Interviewer: The target is a cupin type-2 domain-containing protein from Candidatus Woykebacteria: MKFITEEDILTGEGWVQDKGYKKKVLLEDASGGTILQINIANPKTTLPAHHHKSMKEWVFVLSGEAILIINDNKFPMKPNELITIEPNEIHTVRNDSTEEFKYLVFKSNIEKDDKFEV

The starting design is an 83-residue minibinder: MITLREFLEEVEEDAREARRRARSGELREDARALEEEARRLLRELEEAEASGESSEERRRRQNRAALIAFIFMFALAPMVKNE

Predicted complex (target, then binder):
């Protein structure tokens, strides 16, 4: 079983810039429809809202604080807190702070053309 | 919202279910090892909480435990989904 540290995942290459955040895939099994990745949301940024028909996400906060908005419910998130996002739940991250918000995302049941923007 | 302890308990249960459903000795052995490691992480979480560690030490330790737990979920997904 592989052993990875927080420092290992935060350093090095593999970062992809997206709108308001960057992400890095840590583990991926395309045939099994799973991804483990790390995201870093910019300070003072609200990410675009979206949902998935099939994919489920687990979010765990590594550092920083932000608000996860799931449907119309706001969930303030602090380090070491974990939340799940079910299929069809509209969600986004709002980072009102001056610090980066760093979080792990595990995705399962990933299917093609499954992301729907709001 | 769930706590890291609750999440690790779910990982342990998923590993136990994968062990029970395993179609081969190799899969069953892999699932048993993951179940044991999840249980060990739970014990470590409880023992460290009693230790008087600093807030930063606790954050880093819990981040590491969560990362390992997600790696376990990644490994378990094909065992549970395809069983």

Where do they meet?

Designer: The binder's third helix lies across target strands bearing L27, L36, W58, F60, L104 and F106, with E6, D29 and N80 around the edge. Its N-terminus runs beside target L82. All structures here are computed, and each binding change comes from a model's assessment of the interface, not a measurement.

Interviewer: Each round edits the template, the best design so far. What do E46R and I71A do?

Designer: Predicted affinity falls, so the template stays. Binder I71 rests against target M1 and L27, which the shorter alanine hardly reaches. Position 46 has no lasting contact either way.

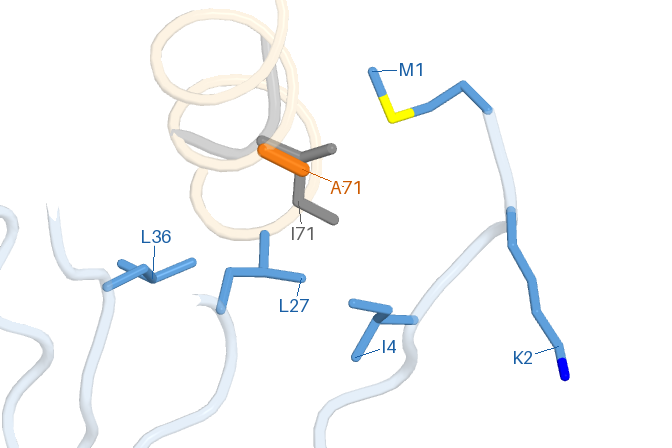
I71A near target M1, L27 and L36, with the old side chain gray, the new one orange and target residues blue. In every panel, a dashed line is a polar contact in that particular model; the text counts only contacts that most of the models share.

Interviewer: How about M1K, R59G, F70G and F74R?

Designer: The predicted effect is strongly negative, and the model cannot place the binder reliably. The glycines remove R59's salt bridge to target E6 and F70's ring from the hydrophobic strands, either of which could be costly.

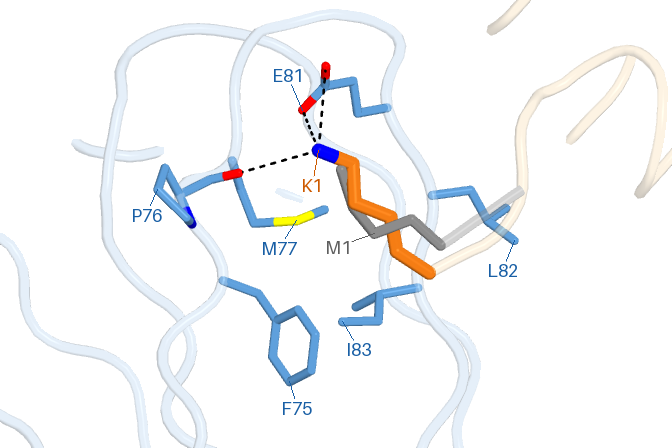
M1K beside target M77, E81 and I83.

Interviewer: And R64I, L67M and F74M?

Designer: This is expected to be a much weaker binder, with no dependable pose. In the template, R64 touches target F3, L67 meets target I9 and L104, and F74 covers target L27 and F106. The loss can't be assigned among them.

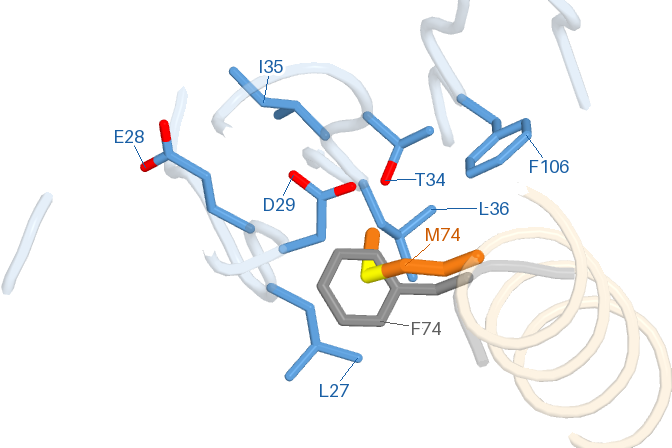
F74M near target L27, T34 and F106.

Interviewer: What follows from N63Q, L67V, M73I and K81R?

Designer: Predicted affinity falls sharply, and the pose is uncertain. Binder N63 had hydrogen-bonded to target E6, N80 and the L62 backbone, an arrangement the longer glutamine may not fit. Valine and isoleucine also branch near the backbone, which helices tolerate less well.

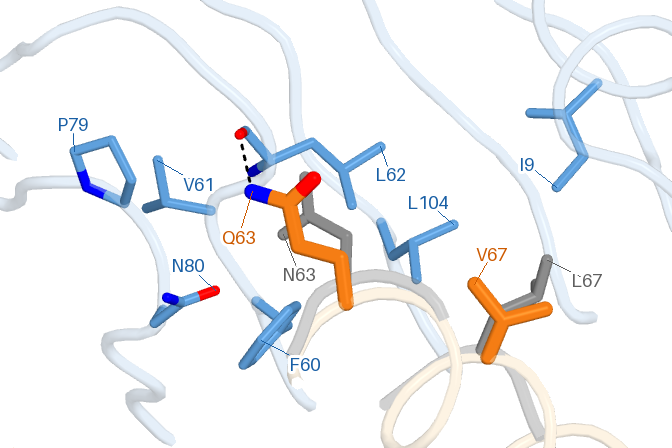
L67V and N63Q with target I9, L62, N80 and L104.

Interviewer: What about Q62L, N63T and M73I?

Designer: The predicted effect is very negative, again without a trustworthy pose. Threonine lacks N63's hydrogen-bonding amide, and isoleucine may fit target W58 and F106 less well than M73. Both are only suspects.

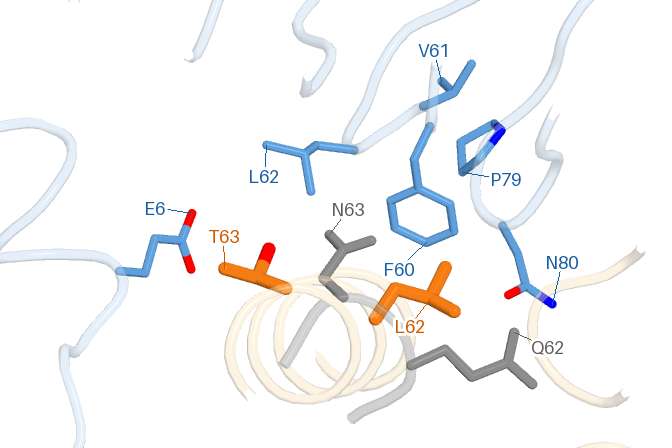
N63T and Q62L near target E6, L62 and N80.

Interviewer: Then M1P, Q62L and I71T?

Designer: Predicted affinity rises, and this becomes the template. Binder P1 trades target M77 and E81 for F75 while keeping I83. Binder L62 still leans on target N80, and T71 just grazes target F3 and L27. These contacts don't clearly explain the gain.

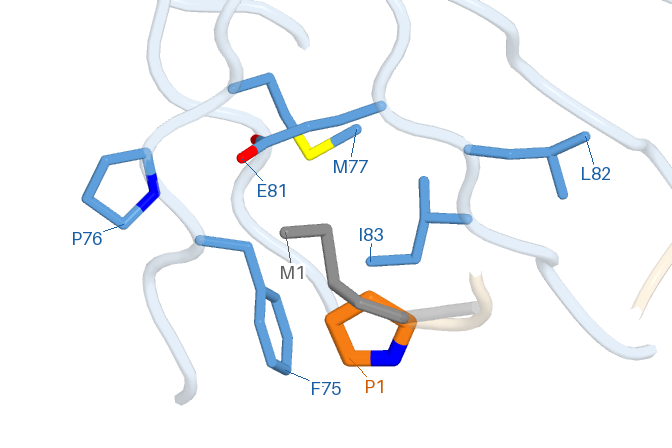
M1P beside target F75, M77, E81 and I83.

Interviewer: How do F7K, R58N, R59E and K81R fare?

Designer: The variant is expected to be a far weaker binder, and its placement is unreliable. R59E puts a negative charge where arginine paired with target E6, while F7K puts a charge against hydrophobic target W58 and L82. Both plausibly hurt.

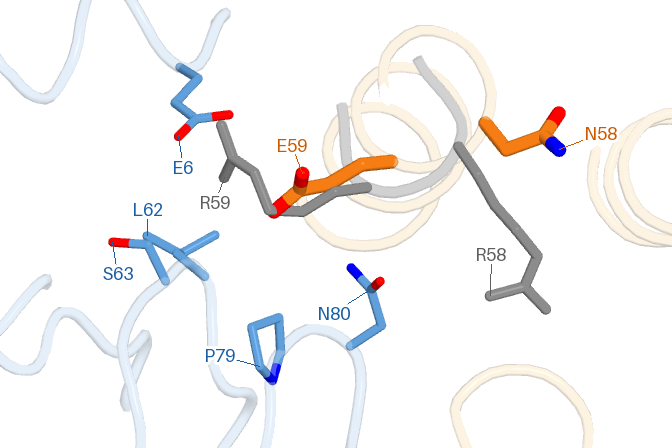
R59E and R58N, overlaid on the template's pose, near target E6, P79 and N80.

Interviewer: And F72I with M73F?

Designer: The predicted effect is positive, so both are kept. Binder F73 meets target W58 and F106 as methionine did, perhaps fitting those rings better. I72 mostly lets go of target F3, while binder E37 reaches it and binder F70 adds target L82. Neither edit can take sole credit.

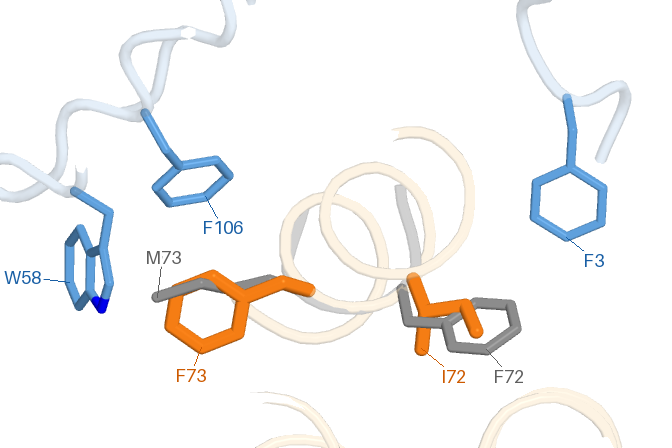
M73F and F72I with target F3, W58 and F106.

Interviewer: What happens with P1M, T71G and F73M?

Designer: Predicted affinity holds about level, and the template stays. Both methionines recover their earlier contacts, while G71 only brushes target M1, F3 and L27. Apparently neither P1 nor F73 is indispensable, though effects could cancel.

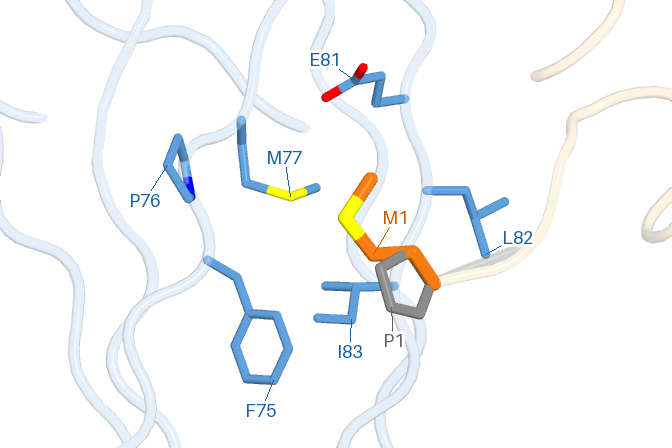
P1M beside target F75, M77, E81 and I83.

Interviewer: What of E37D, L62W, N63D and F70L?

Designer: Predicted affinity falls steeply, with no credible pose. Aspartate at 63 could repel target E6, and leucine probably fills less of F70's space among target L36, W58, F60 and F106.

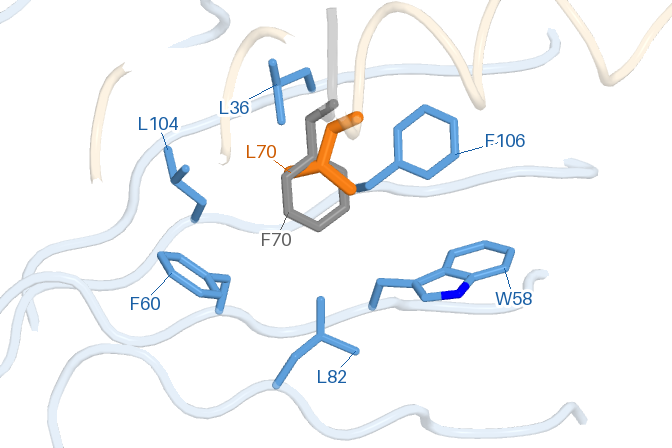
F70L among target L36, W58, F60 and F106.

Interviewer: And D14E with K81A?

Designer: The predicted effect is neutral, so neither is kept. That fits two positions with no lasting target contact in this template, before or after editing.

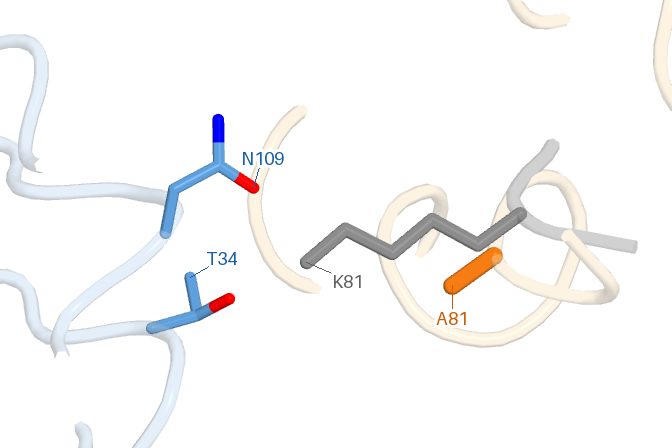
K81A near target T34 and N109.

Interviewer: How about N63T, L67V, F74I and A75E?

Designer: This is expected to be a much weaker binder. Binder T63 loses the hydrogen bonds to target E6, N80 and L62. V67 exchanges its old neighbors, including target I9 and L104, for L36, and I74 retains only target L27 and F106. E75 touches target M1, which evidently doesn't compensate.

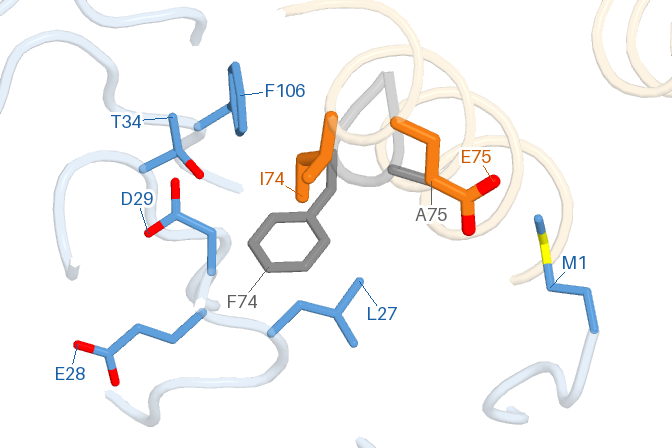
F74I and A75E near target M1, L27 and F106.

Interviewer: What comes of E37D, A77H, P78V and E83Q?

Designer: Predicted affinity rises, and all are carried forward. Where alanine scarcely reached target T34, H77 lies against target T34, F106 and S108. V78 skims target D29, D37 leaves target F3, and Q83 stays clear. The histidine's added surface and the removal of a proline from the helix are plausible causes, but neither is isolated.

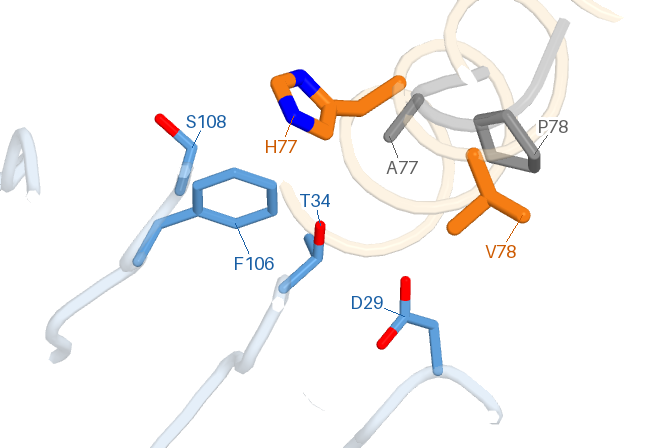
A77H and P78V with target D29, T34, F106 and S108.

Interviewer: And P1V, L4H and F73T?

Designer: The predicted effect is heavily negative. Binder V1 shifts from target M77 to I83. H4 still meets target F60 but loses the backbone hydrogen bond to target N80. T73 keeps target F106 and loses W58, suggesting that a small polar side chain covers those rings poorly.

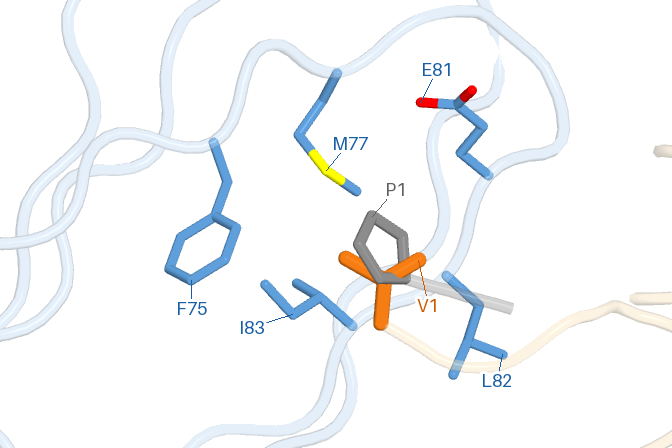
P1V beside target M77, E81 and I83.

Interviewer: What do L62V and F74R do?

Designer: Predicted affinity is essentially unchanged, so the template stands. Binder V62 still touches target N80. R74 gives up target E28 and T34 but stays against L27 and F106 and forms a salt bridge with D29. Its long stem and charged tip seem to suit this border between nonpolar and acidic surface.

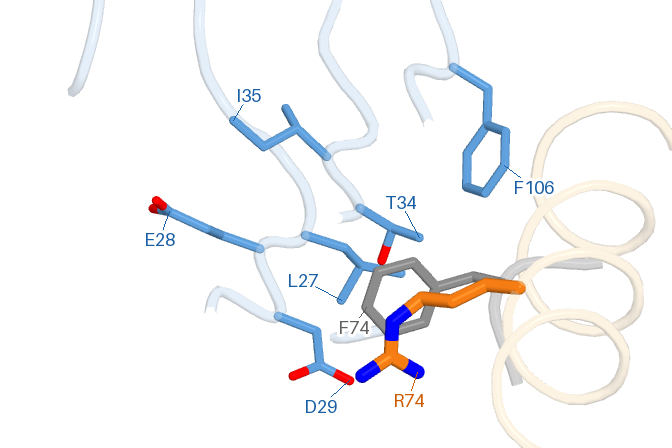
F74R near target L27, D29 and F106.

Interviewer: How do L67P, F70Y and K81R turn out?

Designer: Predicted affinity falls a long way. Binder P67 loses target L104 and probably distorts the helix. Y70 hydrogen-bonds to the target W58 backbone but loses F60. Binder K81, which in this template forms a salt bridge with target D29 and a hydrogen bond with S31, gives way to an arginine bonding to target N109 instead.

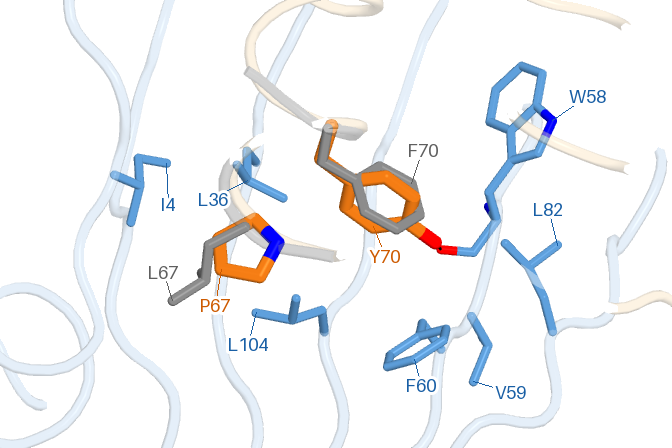
F70Y and L67P among target I4, W58, F60 and L104.

Interviewer: And N63Q with F70Y?

Designer: The pair is expected to make a weaker binder. Q63 still touches target L62 but loses the hydrogen bonds to its backbone and to target E6. Y70 again bonds to the target W58 backbone, now without lying against that residue. The new bond doesn't appear to repay the losses.

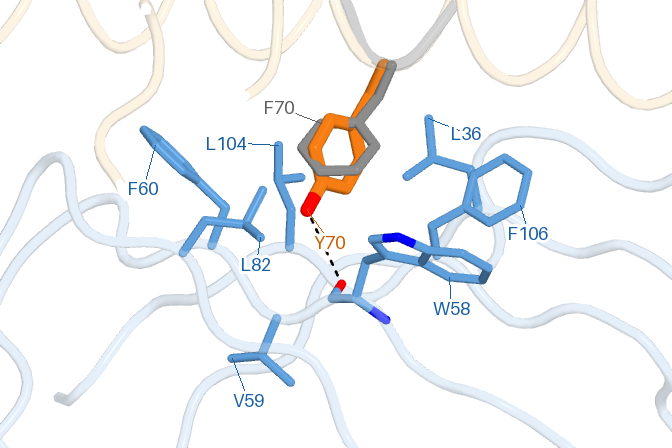
F70Y among target L36, W58, F60 and F106.

Interviewer: What about F70T and F74L?

Designer: The predicted effect is strongly negative. Binder T70 keeps only target L36, abandoning W58, F60, L82, L104 and F106. L74 still meets target L27, T34 and F106, so the emptied space at 70 is the likelier cause.

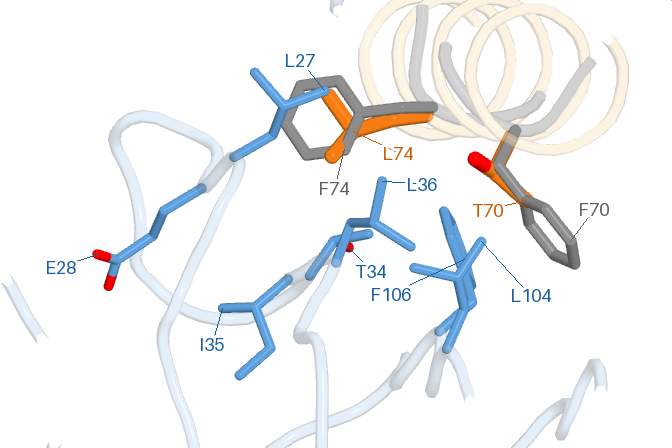
F74L and F70T near target L27, L36, L104 and F106.

Interviewer: And R59A, R64I, I68L and F70A?

Designer: Predicted affinity falls sharply. Binder A70 reaches only target L36, and A59 loses the salt bridge to target E6 and the hydrogen bond to the target L62 backbone. Binder R60 pairs with E6 instead, I64 touches it, and L68 keeps target F3, apparently without making up the difference.

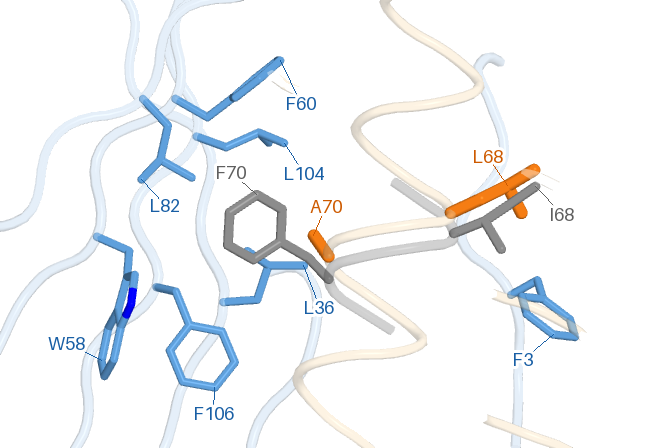
F70A and I68L with target F3, L36, W58 and F60.

Interviewer: Which design comes out best?

Designer: The template carrying M1P, E37D, Q62L, I71T, F72I, M73F, A77H, P78V and E83Q. It has a confidently modelled interface and is expected to be a far stronger binder than the start: PITLREFLEEVEEDAREARRRARSGELREDARALEEDARRLLRELEEAEASGESSEERRRRLNRAALIAFTIFFALHVMVKNQ

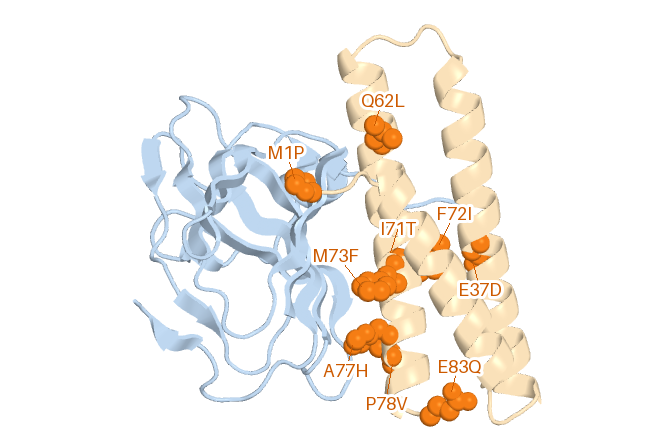
The whole final complex, with the target pale blue, the binder pale orange and side chains that differ from the start as orange spheres.

Interviewer: So what does this target want?

Designer: The predictions favor a hydrophobic helix face with polar contacts at its ends. Binder F70 fills the center, among target L36, W58, F60, L82, L104 and F106, with L67 alongside against target I9 and L104. At one end, binder R59 and N63 engage target E6 and the L62 backbone. Every variant altering one of these positions fares worse, though always alongside other edits.

They also favor phenylalanine or methionine at 73, over target W58 and F106, and phenylalanine or arginine at 74, beside target L27 and D29. Binder H77 extends the contact to target S108, K81 pairs with target D29, and I2 makes a backbone hydrogen bond with target L82. Binder positions 1, 62 and 71 appear more forgiving.

The predictions argue against shrinking F70 or making it polar, putting acids opposite target E6, changing the reach of N63, and placing proline or short branched side chains at 67.